Reading a minibinder interface through its substitutions

The starting design is a 72-residue minibinder with no position on its target that can be predicted with confidence. That target is 6-carboxy-5,6,7,8-tetrahydropterin synthase from an Armatimonadota bacterium, possibly a single domain of it. All structures and outcomes here are computed, and none is measured.

Target: MYEIAIEDTFDAAHCLRDYEGSCSNLHGHTYRVRAAFRFRSLADSGLAFDFKKAKDLLKSILDHLDHKYINELSEFSIQNPSAENIARHIFDRIKDQVEQVYSVSVWETPTSCATYFEED

Starting design: GKGPLYEIELEPLSPEAKEFAEKAKKLVEVLDEVIERLGLSEEEQKESYEKFYENNLPRYKEKGVKQTLRRV

Here is the predicted structure of the unmutated complex.
Amino acid sequence: MYEIAIEDTFDAAHCLRDYEGSCSNLHGHTYRVRAAFRFRSLADSGLAFDFKKAKDLLKSILDHLDHKYINELSEFSIQNPSAENIARHIFDRIKDQVEQVYSVSVWETPTSCATYFEED
Amino acid sequence: GKGPLYEIELEPLSPEAKEFAEKAKKLVEVLDEVIERLGLSEEEQKESYEKFYENNLPRYKEKGVKQTLRRV
Repeated sequence: MYEIAIEDTFDAAHCLRDYEGSCSNLHGHTYRVRAAFRFRSLADSGLAFDFKKAKDLLKSILDHLDHKYINELSEFSIQNPSAENIARHIFDRIKDQVEQVYSVSVWETPTSCATYFEED
Repeated sequence: GKGPLYEIELEPLSPEAKEFAEKAKKLVEVLDEVIERLGLSEEEQKESYEKFYENNLPRYKEKGVKQTLRRV
């Protein structure tokens, strides 16, 4: 079993709504994102997956979030754009194109990370 | 209501920093727009702008972008 990982960032504004749907804690963050992929075998080239292709896929997904107020995106109109929910959203978008995605980690600060992963 | 009560100014310190500064300015514009749309109080605006300034100061310095926060 092989694992490869790539990282990228995006910048966005978000707010975590309270029980009444009110937002008083608007913040802008640079989010760090890591995507990890797992493969059982290598291609003839000796690569599990092309890092450039992995980075291009992640960038295309993050471009949708980048420089947005992500609360207004349809995927966050009901659920709050917490690091946990962002990680799962990115995971699901990657999974739609690359079955072998294992995990997505999202940092809101340099020292705080939320990870969504699936064991199969 | 009133527009934003605080301003974040971003100045590239070299030609190499211009592209990053333009992206950073767009994020500030998003913050400004949402603050106005949500009708945040002066205290809430101050907290949001100060948090933005503090969170981004190290990276903007690293990328060669001068960040200034002021009351309008």

Substitutions are always in the binder. Each variant is made from the running best, initially the starting design, and compared with it.

Q: Could you estimate whether L27F+E44Q strengthens, weakens or preserves binding?

A: Strengthens it greatly, by this estimate. The binder now has a defined position. Its F27, in helix 1, lies against target D11, A12, G28, H29 and H67, while its Q44, in helix 2, grazes target S24. The broad ring plausibly anchors it, though this pairing cannot prove that. Both substitutions are carried forward.

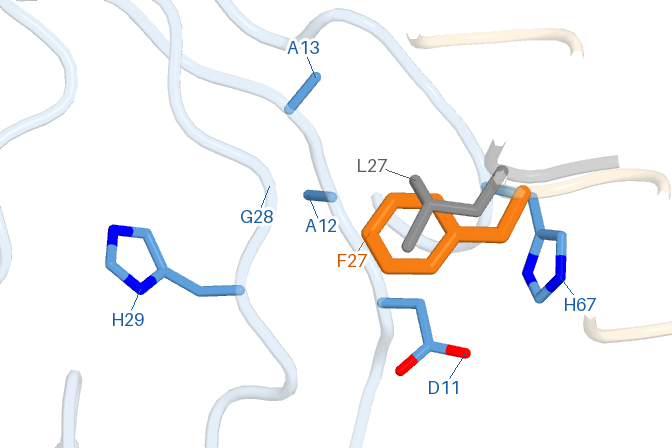
L27F by target D11, A12, G28, H29 and H67, with the old side chain gray, the new orange and target residues blue. Only one of the repeated predictions is pictured each time, with dashes for its possible hydrogen bonds; some don't hold up in repeat predictions, and the text doesn't count them.

Q: Would L38A+E47K make the binder better?

A: Probably not; it looks much worse. In helix 1, alanine loses leucine's light touch on target Y69. In helix 2, lysine loses glutamate's hydrogen bond to target H27, a bond it is poorly suited to replace. Either loss could matter.

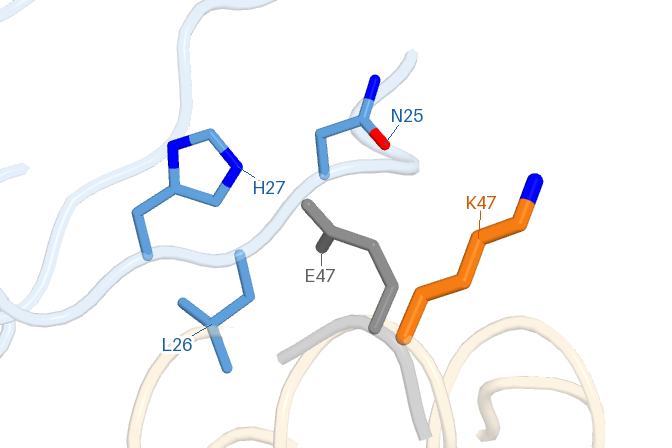
E47K by target N25, L26 and H27.

Q: Can A24K+L31Y+R37K, all in helix 1, be regarded as beneficial for engaging the target?

A: Yes, it is predicted to be beneficial. Where alanine made no lasting contact, binder K24 forms a salt bridge with target D11 and a hydrogen bond to target T30. Binder Y31 extends leucine's contact with target L26 to A13, H27 and G28, and hydrogen-bonds to the L26 backbone. Binder K37 keeps arginine's salt bridge to target E72. Credit cannot be divided, and all three enter the running best.

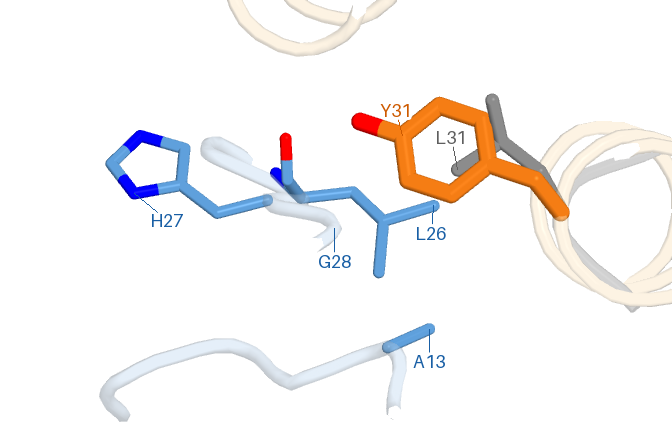
L31Y by target A13, L26, H27 and G28.

Q: Tell me whether Y31I affects how the binder binds.

A: It seems to: predicted binding improves. Isoleucine only brushes target A13, L26 and G28, giving up tyrosine's hydrogen bond. However, binder K23 now rests against target H67, and binder E47 regains a bond to target H27 that the previous variant lost. A smaller side chain may let the helices settle better. I31 is kept.

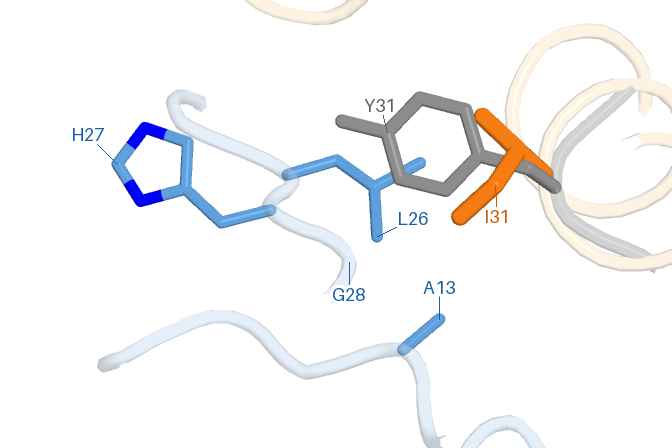
Y31I by target A13, L26, H27 and G28.

Q: What is your estimate for K26R+F27L+V30T, along helix 1?

A: Much weaker binding, by this estimate. Arginine gains a hydrogen bond to target H67, but leucine retains only target D11 and A12 from the ring's partners. Polar threonine touches target H67 more loosely than valine, and binder K23 lets go of it. The new bond apparently cannot offset the lost packing.

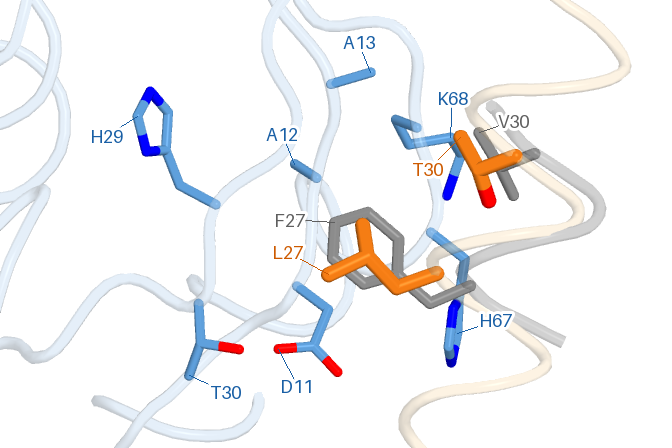
F27L+V30T by target D11, A12, H29 and H67.

Q: Would K24R+L40I make the binder better?

A: Probably not; it looks far worse. Arginine preserves the salt bridge to target D11, while isoleucine, in the loop between the helices, loses faint contacts with target C23 and L26. Binder F27 loses its backbone hydrogen bond to target H67, and binder V30 its packing there. Even conservative changes may shift distant contacts.

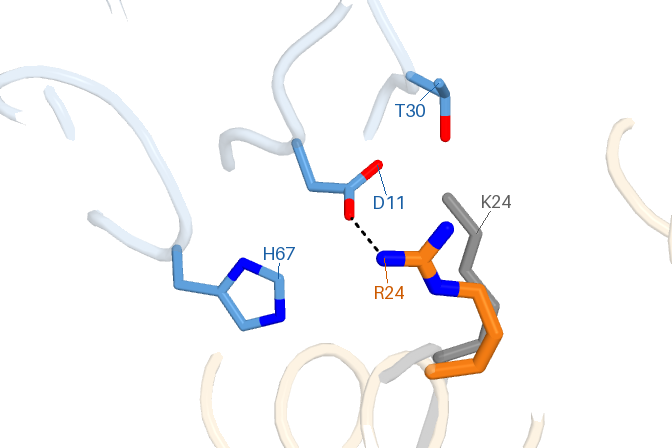
K24R by target D11, T30 and H67.

Q: Can F27L+V30A be regarded as beneficial?

A: No, it is predicted to be highly detrimental. The binder can no longer be placed reliably. Both side chains previously lay against target H67, so shrinking them together probably removes too much nonpolar surface.

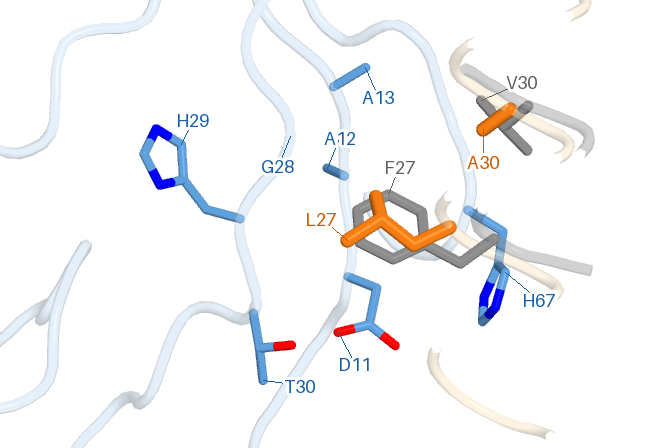
F27L+V30A by target D11, A12, G28, H29 and H67.

Q: Tell me whether V34I+K37N, in helix 1, affects binding.

A: It seems to: predicted binding weakens. Isoleucine meets target L26 and Y69 just as valine does, but short, neutral asparagine loses the salt bridge to target E72. That is the visible loss, although isoleucine may also contribute.

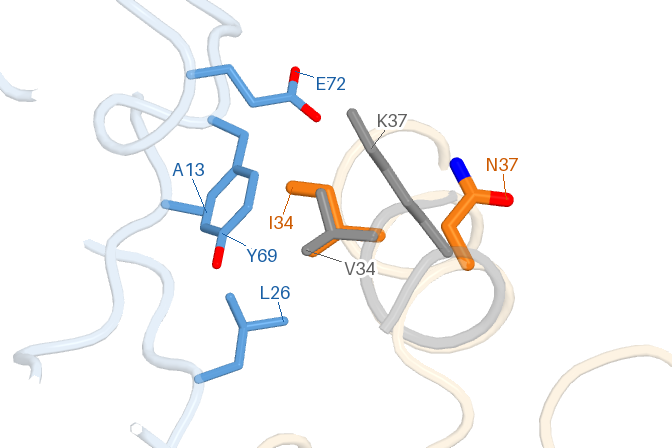
V34I+K37N by target L26, Y69 and E72.

Q: Could you estimate whether F27L alone strengthens, weakens or preserves binding?

A: Weakens it, by this estimate. Leucine holds target D11 and A12 but loses G28, H29 and H67, and fresh contacts by its neighbours do not compensate. This isolates the value of phenylalanine, whose flat ring seems to span the target's strands and the nearby H67 loop.

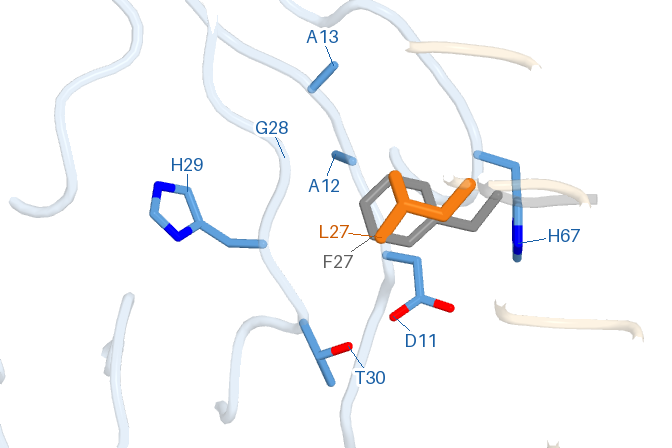
F27L by target D11, A12, G28, H29 and H67.

Q: Would V30I+V34I make the binder better?

A: Probably not; it looks worse. Binder I34 keeps target L26 and Y69, while binder I30, though larger than valine, only skims target H67. The added bulk may fit poorly at either position.

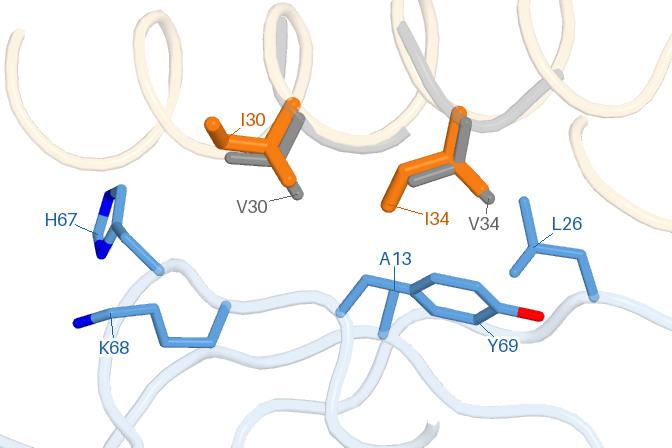
V30I+V34I by target L26, H67 and Y69.

Q: Can F27Y+Q44K be regarded as beneficial?

A: No, it is predicted to be strongly detrimental. Tyrosine hydrogen-bonds to the backbone of target A12 and H29, but loses packing with H29 and the backbone bond to H67. Lysine trades glutamine's contact with target S24 for a hydrogen bond to N25, and binder E47 releases target H27. The new bonds may come at the expense of fit.

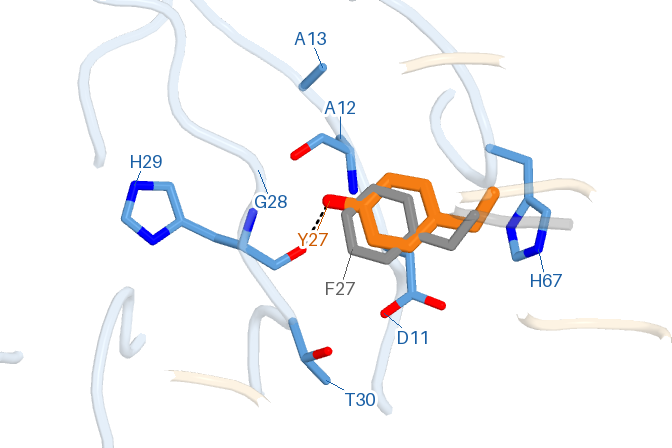
F27Y by target D11, A12, G28, H29 and H67.

Q: Tell me whether E47K+K51M, in helix 2, affects binding.

A: It seems to: predicted binding weakens sharply. Binder K47 lies against target S22 and N25, abandoning glutamate's hydrogen bond to H27. Methionine keeps the old lysine's contact with target H27 and adds S22. Both variants containing E47K fare badly, which suggests, without isolating it, a preference for glutamate.

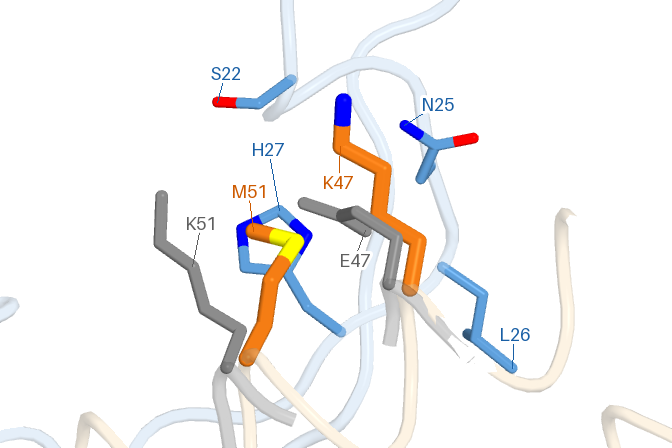
E47K+K51M by target S22, N25 and H27.

Q: What is your estimate for F27T?

A: Far weaker binding, by this estimate. Threonine hydrogen-bonds to target D11 but reaches none of the ring's other partners, and binder K23 loses target H67. A small polar side chain seems unable to cover this patch.

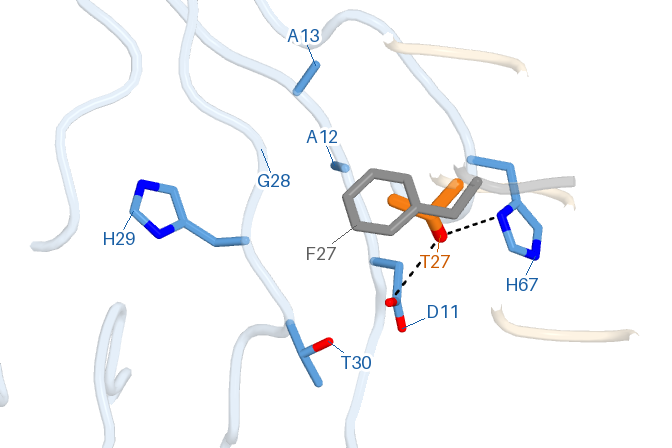
F27T by target D11, A12, G28, H29 and H67.

Q: Would V30F+F52W make the binder better?

A: Probably not; it looks much worse. Binder F30 spreads from target H67 to K68 and Y69. In helix 2, tryptophan turns a faint touch on target G28 into firm contact with G28 and H29. Yet binder K23 loses target H67, and binder F27 loses target H29. The larger rings may displace better contacts.

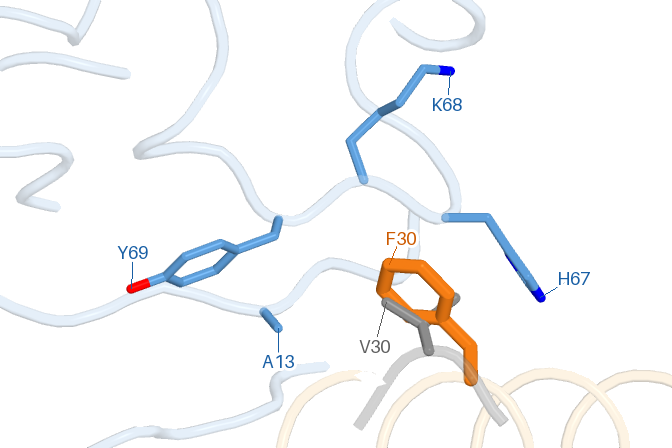
V30F by target H67, K68 and Y69.

Q: Can L38M+K51R be regarded as beneficial?

A: No, it is predicted to be inconsequential. Methionine exchanges leucine's light touch on target Y69 for contact with L26. Arginine stays against target H27 and adds a hydrogen bond. Each resembles the residue it replaces, which may explain the tolerance. Neither is kept.

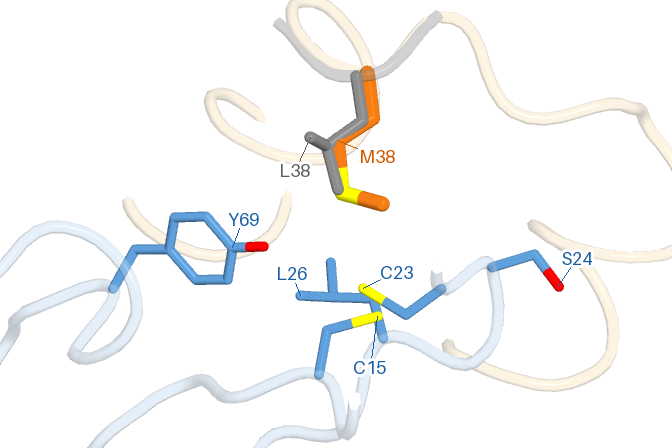
L38M by target L26 and Y69.

Q: Tell me whether K26P+S48K affects binding.

A: It seems to: predicted binding weakens drastically, leaving the binder's position uncertain. Binder K26 only grazed target H67, but proline could disrupt helix 1. In helix 2, long lysine replaces a serine that hydrogen-bonded to the backbone of target L26. Either could be responsible.

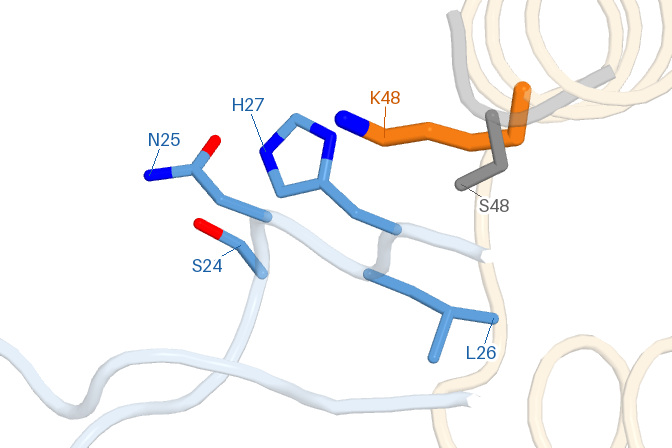
S48K by target S24, N25, L26 and H27.

Q: Could you estimate whether S48M+F52S strengthens, weakens or preserves binding?

A: Weakens it greatly, by this estimate. Methionine touches target L26 but lacks serine's hydroxyl for the backbone bond, and binder S52 loses the light contact with target G28. Binder F27, I35 and Q44 also lose contacts, so helix 2 may help position the whole interface.

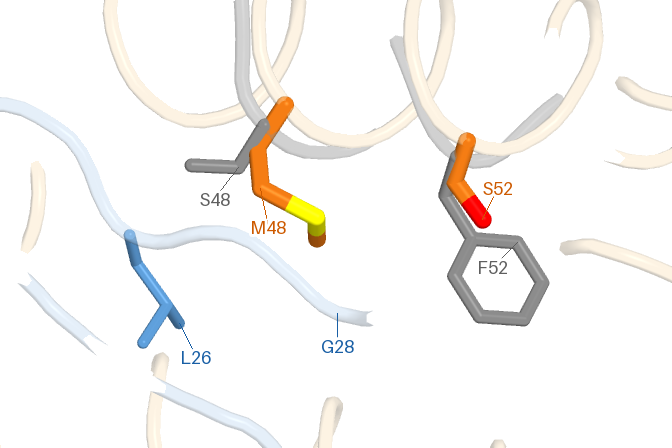
S48M+F52S by target L26 and G28.

Q: Would Q44E make the binder better?

A: Probably not; it looks about unchanged, and glutamine stays. Similarly shaped glutamate sits against target S24 just as glutamine does. Since this reverses E44Q, it points to L27F as the likely source of the first variant's gain.

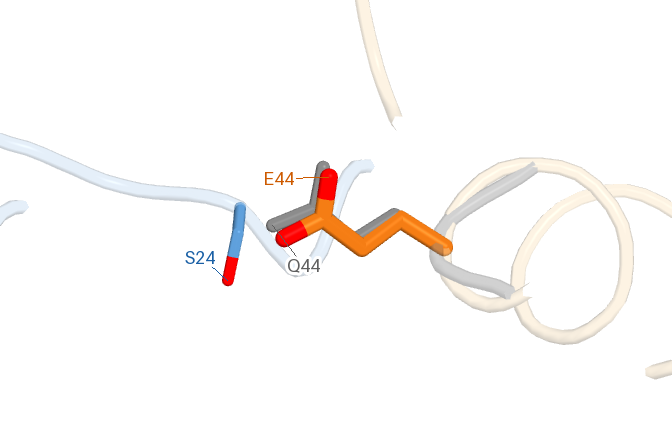
Q44E by target S24.

The overall best is the design reached with Y31I. It differs from the start by A24K+L27F+L31I+R37K+E44Q, has a confidently modelled interface, and is predicted to bind far better.

Final design: GKGPLYEIELEPLSPEAKEFAEKKKKFVEVIDEVIEKLGLSEEQQKESYEKFYENNLPRYKEKGVKQTLRRV

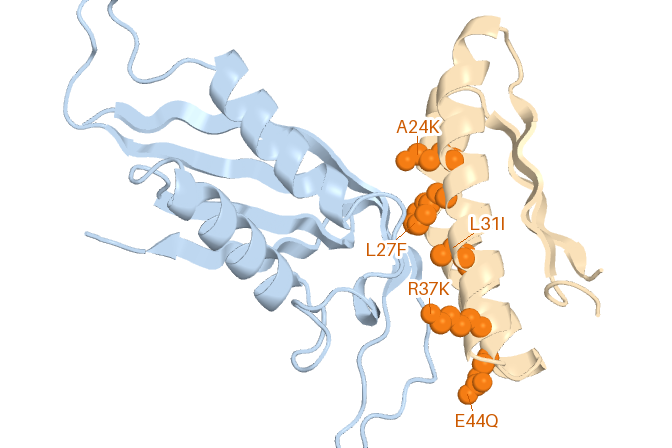
The final complex, target pale blue and binder pale orange, with side chains that differ from the start as orange spheres.

For this target, the predictions most clearly favor phenylalanine at binder position 27, spanning target D11, A12, G28, H29 and H67. Binder K23 and V30 also hold target H67, while binder V34 and I35 cover target L26. Modest nonpolar side chains appear to suit binder positions 30, 31 and 34, with isoleucine preferred to tyrosine at 31. Lysines at 24 and 37 supply positive charge for target D11 and E72.

In helix 2, the predictions favor glutamate at 47 to hydrogen-bond with target H27, and a small serine at 48 for the backbone of target L26. Position 51 appears to accept lysine or arginine, and 44 glutamine or glutamate. They argue against a smaller side chain at 27 and, less certainly because the substitutions came in combination, against extra bulk at 30, 34 or 48, resizing 52, lysine at 47, losing the charge at 37, and proline within helix 1. Added contacts seem to be of little use when they disturb the existing fit.